The starting design is a 112-residue nanobody modelled against the flagellar protein FliJ from Rhodanobacteraceae.

Target: MPSRADRLQPVVDLAAEKAEDATRALAAQQRALADAERQLTELRRYRNEYAEMPSGIGVSALLNRQQFLQKIDVAIVQQLGEVQRRERALDRARKDWTDARGRAKALDTVTTRYREQERKTQDRREQEQADERSQYRRPPRSEG

Starting nanobody: EVQLVESGGGLVQAGGSLRLSCVASGIISIESGMAWYRQPPGNERDWVATIFPTLAIYADSVKGRFTVSRDNAKNTLYLQMNSLEPEDTATYYCWDSGSKIWGQGTLVTVSS

This is the structural model for those sequences.
């Protein structure tokens, strides 16, 4: 008969796999957020440096400059939104990771307890069998 | 030290296409913006397009006709120019915002 621990082992193994998956997903979201933040930083830096570049005073040059500033500012707003979306995705991934890790640890603890109980039960049986053999081998009392 | 070298310019008929390349020598940031500018004869240097890792922005006069792209493995920035018009005639310059280095330019002439 398979033990309680043996019957649980497939569930434990699946939970461990899901915890590993959640760890990889969390790491991916951490990288995605970091990438989005770096791009926002670079957009802002480029906008500031463009504002410091020499520019002409002709109407065409001023209109071209205004087009750039308008487009980069729109991009910055859009990238702020992307950062916020990545922050929320990271929060969800962190919660998923916490839940999956907790489940895996709880199942591992239960399985470990069952295997220890099985070991103690087997040790008790072996000791009882050894005691019985010693009792049967004991010389009979003689009155004599 | 960084140098930028443009190539691919030349004479082309209106409606034609050209692809410009800008090869960087030295280390440039893959996360900084790189840009194309152009200077028409007798005029000031104007912004054409800028590319960052996940987005590109374009001047209104070229949007839909020009595409900027970047191959970080080759340290090369590209400008694909389609449906060229005589007004696109200019010396085209590459700019790297991280190093603040300009290229020397490549001339594009579009004949009617």
């Amino acid at each position: 008969m398979p033990s309680r621990a043996d019957r649980l082992q497939p569930v434990v193994d699946l939970a461990a796999e899901k915890a590993e998956d959640a760890t990889r997903a969390l790491a991916a979201q951490q990288r995605a957020l970091a990438d989005a933040e770096r791009q926002l930083t670079e957009l802002r830096r480029y906008r500031n440096e463009y504002a410091e570049m020499p520019s002409g005073i002709g109407v065409s040059a001023l209109l071209n400059r205004q087009q750039f500033l308008q487009k980069i500012d729109v991009a910055i707003v859009q990238q702020l939104g992307e950062v916020q979306r990545r922050e929320r995705a990271l929060d969800r991934a962190r919660k998923d990771w916490t839940d999956a890790r907790g489940r895996a640890k709880a199942l591992d603890t239960v399985t470990t307890r069952y295997r220890e109980q099985e070991r103690k039960t087997q040790d008790r049986r072996e000791q009882e069998q050894a005691d019985e053999r010693s009792q049967y081998r004991r010389p009979p009392r003689s009155e004599g | 030290e960084v140098q930028l070298v443009e190539s691919g310019g030349g004479l082309v008929q209106a409606g034609g296409s050209l692809r410009l390349s800008c090869v960087a020598s030295g280390i440039i940031s893959i996360e900084s913006g790189m840009a194309w500018y152009r200077q028409p004869p007798g005029n000031e240097r104007d912004w054409v397009a800028t590319i960052f890792p996940t987005l590109a922005i374009y001047a209104d006069s070229v949007k839909g006709r020009f595409t900027v792209s970047r191959d970080n493995a080759k340290n090369t920035l590209y400008l694909q120019m389609n449906s060229l018009e005589p007004e696109d005639t200019a010396t085209y310059y590459c700019w790297d915002s991280g190093s603040k280095i300009w290229g020397q330019g490549t001339l594009v002439t579009v004949s009617s």

Each chain is numbered sequentially, without an antibody numbering scheme. The nanobody lies against a mostly helical surface, with CDR2 reaching from the target's Q39 to A75, CDR3 beside its Y46 and E49, and framework residues meeting its N64 to K71. All structures and binding effects here are computed, not measured. Each step makes substitutions in the parent sequence, the best nanobody so far, and is compared with it.

In CDR2, F52 packs against the target's E42, L43, Y46 and I72, while P53 grazes Q39. What does F52W/P53R do to predicted affinity?

Prediction: It lowers it. R53 hydrogen-bonds to the target's Q39, but W52 keeps only L43 and Y46. The pose shifts and the framework loses its hold on the target's N64, perhaps to accommodate the larger side chains.

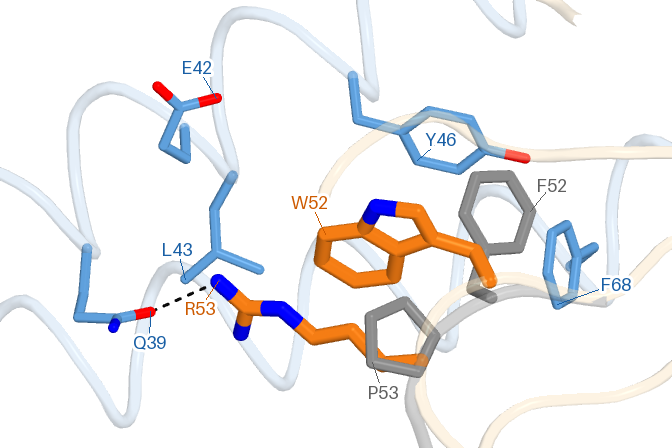
F52W/P53R near target Q39, L43 and Y46, the parent overlaid on the new pose, with old side chains gray, new ones orange and target residues blue. Each close-up shows one of several predicted models, with close polar atoms joined by dashes; the discussion ignores those that don't recur across predictions.

F52V changes that phenylalanine alone. Is the variant expected to bind more tightly or more loosely?

Prediction: Far more loosely, with no reliable pose. Valine is probably too short to fill the ring's place between the target's L43 and Y46.

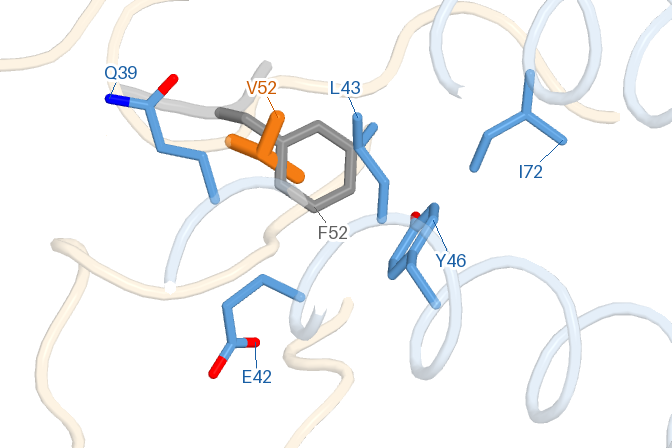
F52V beside target E42, L43, Y46 and I72.

A35, in CDR1, only brushes the target's Y46. Does A35Q lose predicted affinity?

Prediction: Yes, a great deal, and the complex cannot be placed with confidence. There may be little room for a long polar side chain.

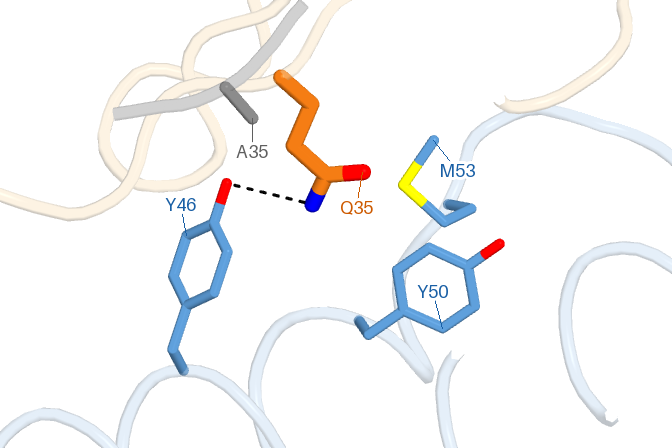
A35Q beside target Y46, Y50 and M53.

S32 grazes the target's E42 and R45, P53 grazes Q39, and K100 in CDR3 forms a salt bridge with E49. Is S32K/P53R/K100R a predicted upgrade or downgrade?

Prediction: A large downgrade, without a dependable pose. All three side chains grow, but their effects cannot be separated here.

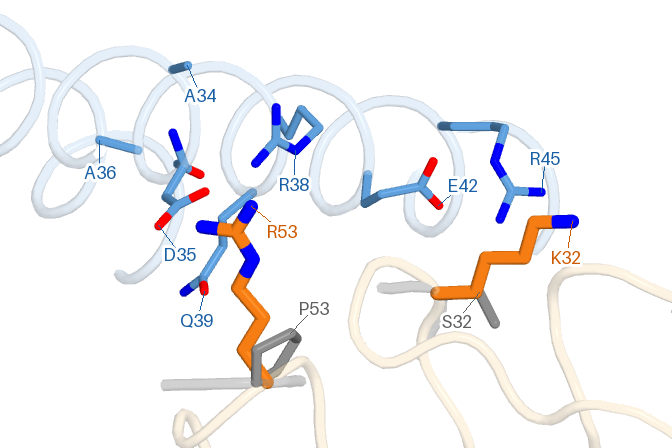
S32K and P53R near target R38, Q39, E42 and R45, overlaid on the parent's pose.

T50 in CDR2 hydrogen-bonds to the target's Y46, which F52 also packs against. Is T50P/F52Y modelled as a poorer binder?

Prediction: Yes, far poorer, and its placement is uncertain. Proline removes the bonding hydroxyl and may distort the strand, while tyrosine brings a polar tip to a partly greasy site. Either could be responsible.

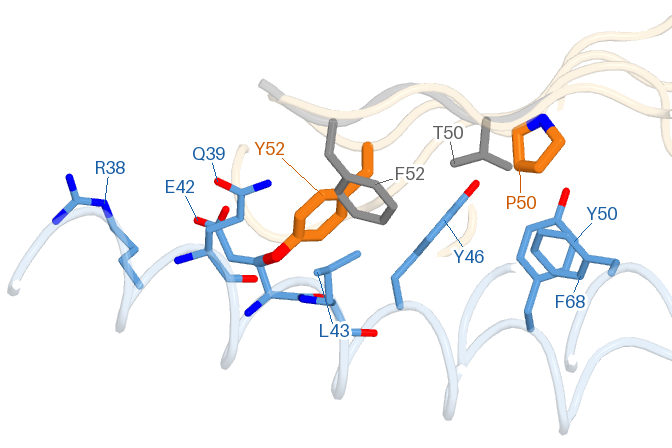
T50P/F52Y near target E42, L43, Y46 and F68.

Besides T50's bond to the target's Y46, I57 in CDR2 rests on F68, K71 and I72, and G98 in CDR3 skims R45. What does T50P/I57V/G98N do to computed affinity?

Prediction: It lowers it sharply, and no convincing pose emerges. Proline is a suspect in two setbacks, though never tested alone.

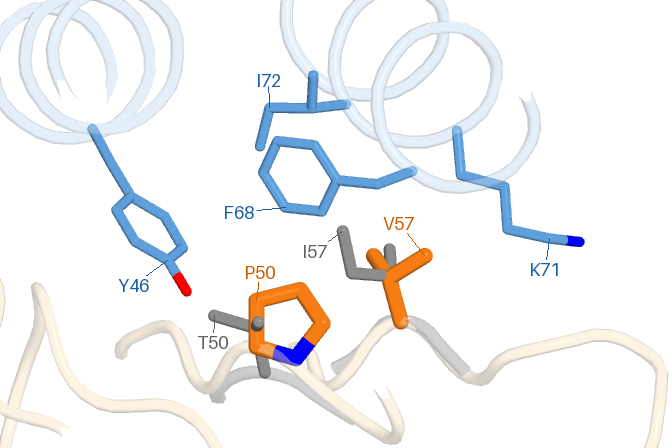
T50P and I57V near target Y46, F68, K71 and I72, overlaid on the parent's pose.

W95 in CDR3 lies against the target's Y46 and M53. Is W95V expected to bind more tightly or more loosely?

Prediction: Much more loosely, with no settled pose. Valine likely cannot replace the broad surface of the indole ring.

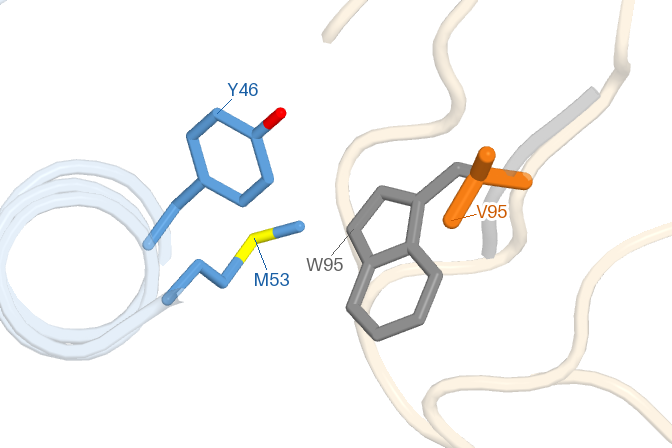
W95V beside target Y46 and M53.

K100 packs against the target's E49 and pairs with its charge. Does K100R lose predicted affinity?

Prediction: Yes, heavily, and the pose becomes unreliable. Arginine keeps the charge, so the contacts offer no clear explanation. This substitution could by itself account for the S32K/P53R/K100R result.

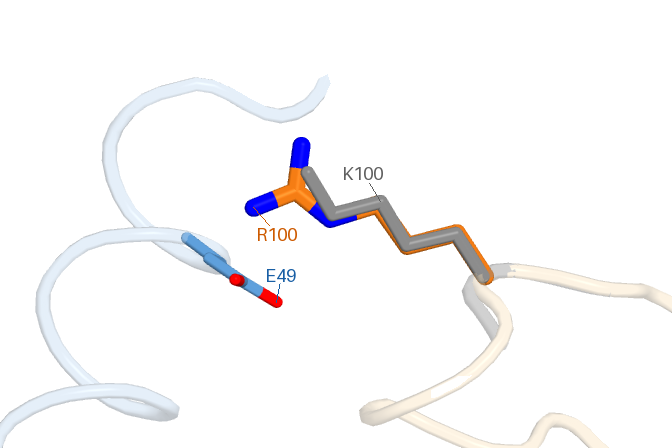
K100R beside target E49, overlaid on the parent's pose.

I57 rests on the target's F68, K71 and I72. S97, in CDR3, touches Y46 and makes a backbone hydrogen bond with R45. Is I57L/S97R a predicted upgrade or downgrade?

Prediction: An upgrade, and it becomes the parent sequence. L57 keeps the target's K71 and I72, while R97 stays on Y46 and forms salt bridges with E42 and E49. The longer side chain may help, but the substitutions share the credit.

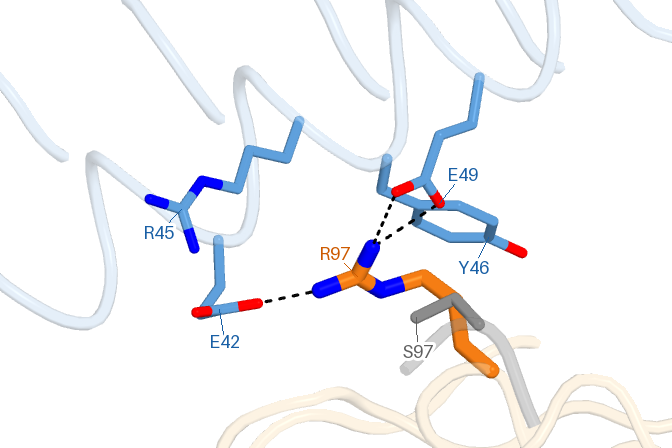
S97R among target E42, R45, Y46 and E49.

F52 now contacts the target's Q39, E42, L43 and Y46. Is F52S modelled as a poorer binder?

Prediction: Yes, far poorer, with no trustworthy pose. Like valine, serine probably leaves the ring's space unfilled.

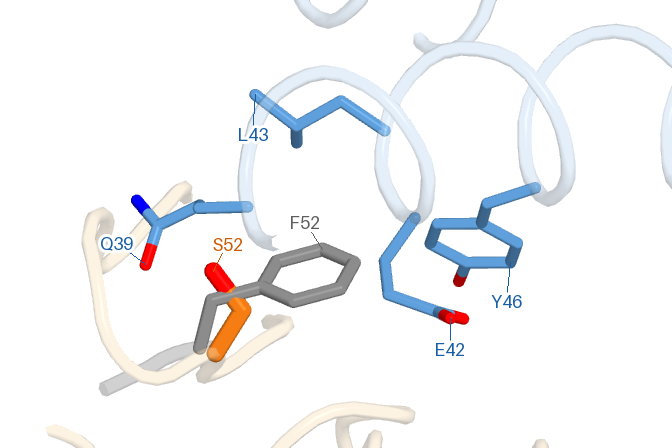
F52S near target Q39, E42, L43 and Y46, overlaid on the parent's pose.

R97 bridges the target's E42 and E49 and leans on Y46. What does R97I do to predicted affinity?

Prediction: It raises it, and I97 is carried forward. The salt bridges go, but packing on the target's Y46 remains. Elsewhere, S32 gains a hydrogen bond to the target's E42, Y37 gains one to Y46, and L57 reaches A75. Nonpolar packing and these adjustments apparently outweigh the lost charge pairs.

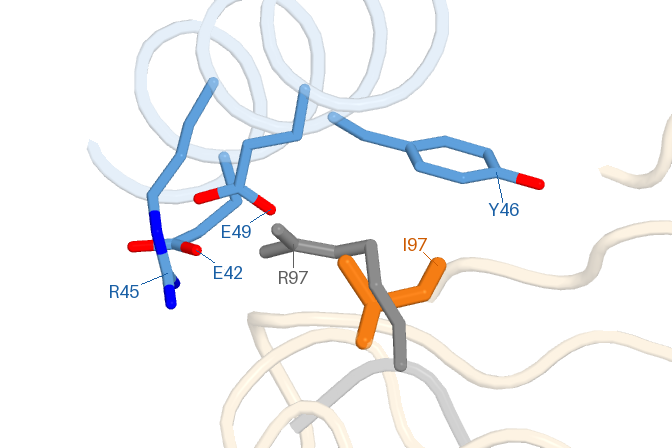
R97I among target E42, R45, Y46 and E49.

S32 now bonds to the target's E42, and L57 sits on I72 and A75. Is S32K/L57D expected to bind more tightly or more loosely?

Prediction: Far more loosely, and the model cannot settle on a pose. Aspartate on a hydrophobic patch is plausibly costly, though K32 may contribute.

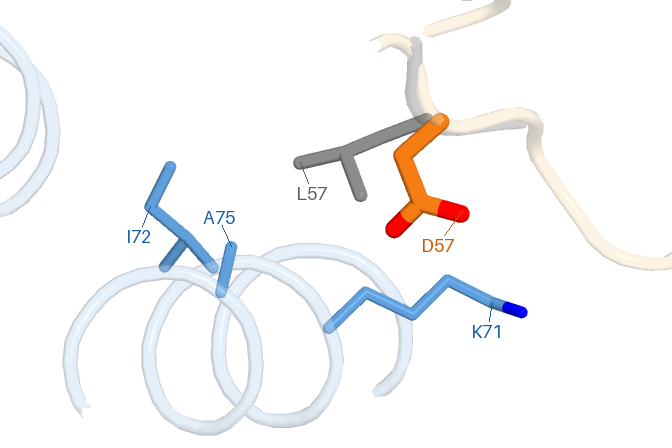
L57D near target K71, I72 and A75, overlaid on the parent's pose.

In CDR1, E31 forms a salt bridge with the target's R38, next to S32's bond to E42. Does E31D/S32N lose predicted affinity?

Prediction: No, it is about preserved, and the parent sequence stays. D31 keeps the bridge, though close to the target's like-charged D35, and N32 hardly reaches E42. The serine's bond seems dispensable.

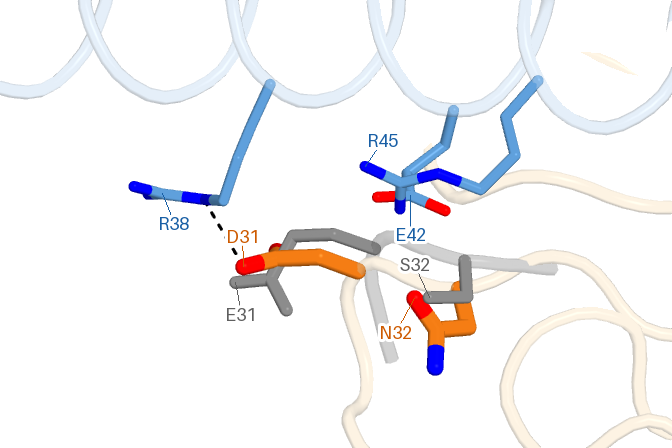
E31D/S32N beside target R38, E42 and R45.

E31 pairs with the target's R38, while F52 spans Q39, E42, L43 and Y46. Is E31I/F52L a predicted upgrade or downgrade?

Prediction: A large downgrade. I31 touches the target's R38 without a salt bridge, L52 keeps only L43, and T54 loses its hydrogen bonds to Q39. Losing both the charge and the ring probably loosens this end of the interface.

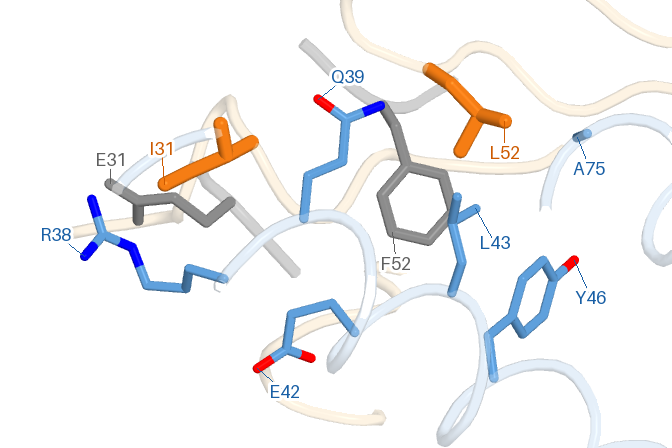
E31I/F52L near target R38, Q39, L43 and Y46.

A35 brushes the target's Y46, I97 packs on it, and Y58 in CDR2 makes a backbone hydrogen bond with K71. Is A35L/Y58W/I97N modelled as a poorer binder?

Prediction: Yes, much poorer. L35 packs on the target's Y46 and N97 bonds to E49, but W58 scarcely meets K71, and the bonds from S32 and Y37 disappear. Crowding at position 35 would fit the A35Q result, though nothing isolates it here.

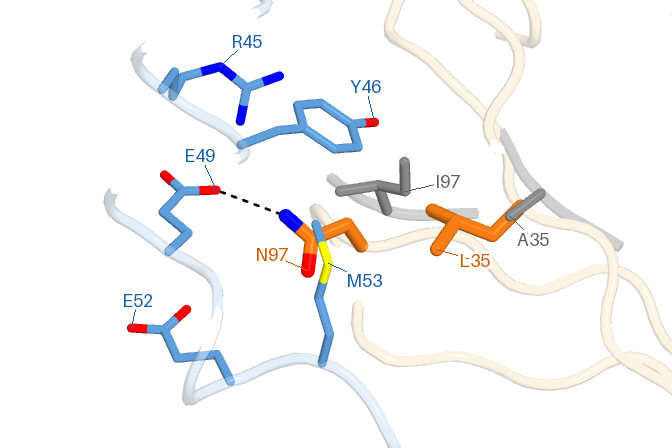
A35L and I97N near target Y46, E49 and M53, with the parent overlaid on the new pose.

E31 pairs with the target's R38 and I97 rests on Y46, while G33 in CDR1 has no steady contact. What does E31D/G33A/I97R do to computed affinity?

Prediction: It raises it, giving a new parent sequence. D31 retains the salt bridge. A33 packs on the target's E42 and Y46 and makes a backbone hydrogen bond with E42, while R97 again bridges E42 and E49, despite nearby R45. Since arginine earlier trailed isoleucine and E31D belonged to a neutral pair, alanine is a plausible but unproven source of the gain.

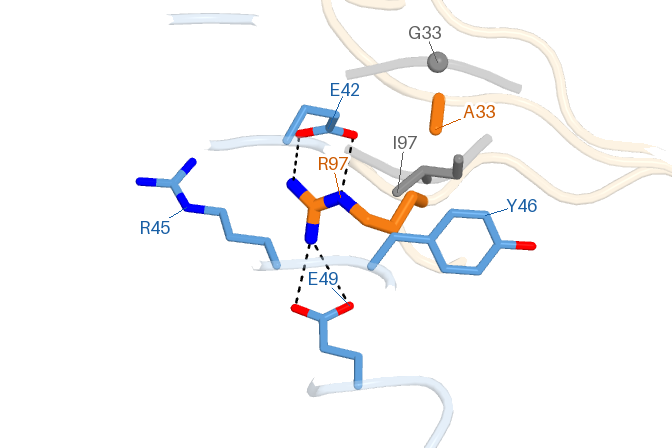
G33A and I97R among target E42, R45, Y46 and E49.

L57 lies on the target's I72 and A75. Is L57F expected to bind more tightly or more loosely?

Prediction: More loosely. The ring adds the target's F68 and K71, but A33 and R97 lose contacts with E42. Extra bulk may tilt the nanobody away from that glutamate.

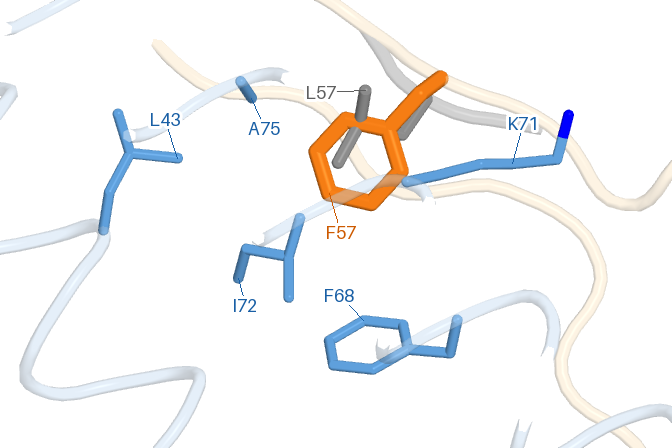
L57F among target F68, K71, I72 and A75.

L55, in CDR2, only skims the target's Q39 and Q79. Does L55I lose predicted affinity?

Prediction: No, it is roughly preserved, and the parent sequence stands. I55 packs on the target's Q39, an edge contact that seems to add little.

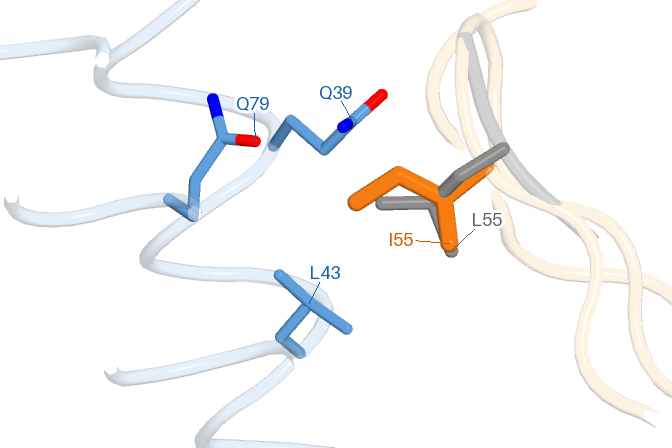
L55I beside target Q39, L43 and Q79.

The best design carries E31D/G33A/I57L/S97R. It is predicted to bind far better than the start, with a confidently modelled interface.

Final nanobody: EVQLVESGGGLVQAGGSLRLSCVASGIISIDSAMAWYRQPPGNERDWVATIFPTLALYADSVKGRFTVSRDNAKNTLYLQMNSLEPEDTATYYCWDRGSKIWGQGTLVTVSS

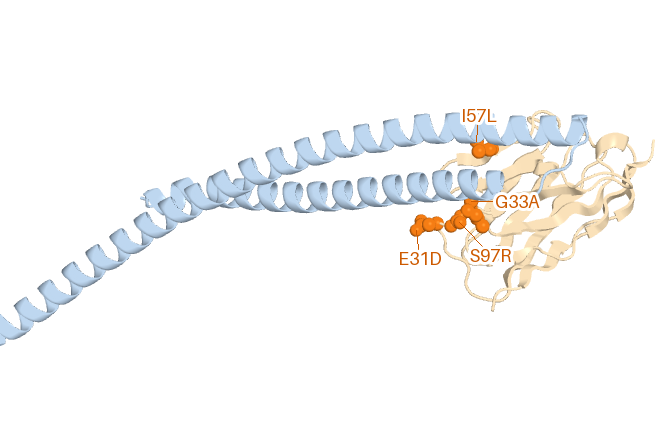
The final complex, target pale blue and nanobody pale orange, with side chains that differ from the start as orange spheres.

The predictions favor a binder that surrounds the target's Y46, using F52 and W95 for broad aromatic packing, T50 and Y37 for hydrogen bonds, and small alanines at 33 and 35. Position 97 suits a side chain that packs on the same tyrosine, either isoleucine or, in the best combination, arginine reaching the target's E42 and E49.

Around this center, the favored design places an acid at 31 against the target's R38, T54 against Q39, lysine at 100 against E49, and a medium aliphatic residue at 57 on I72 and A75. Its framework W47 and D60 hold the target's N64 to K71 stretch.

The predictions argue against replacing F52, shrinking W95, enlarging A35, or using arginine at 100 or phenylalanine at 57. Proline at 50, lysine at 32, arginine at 53 and aspartate at 57 are also suspect, though seen only in combinations.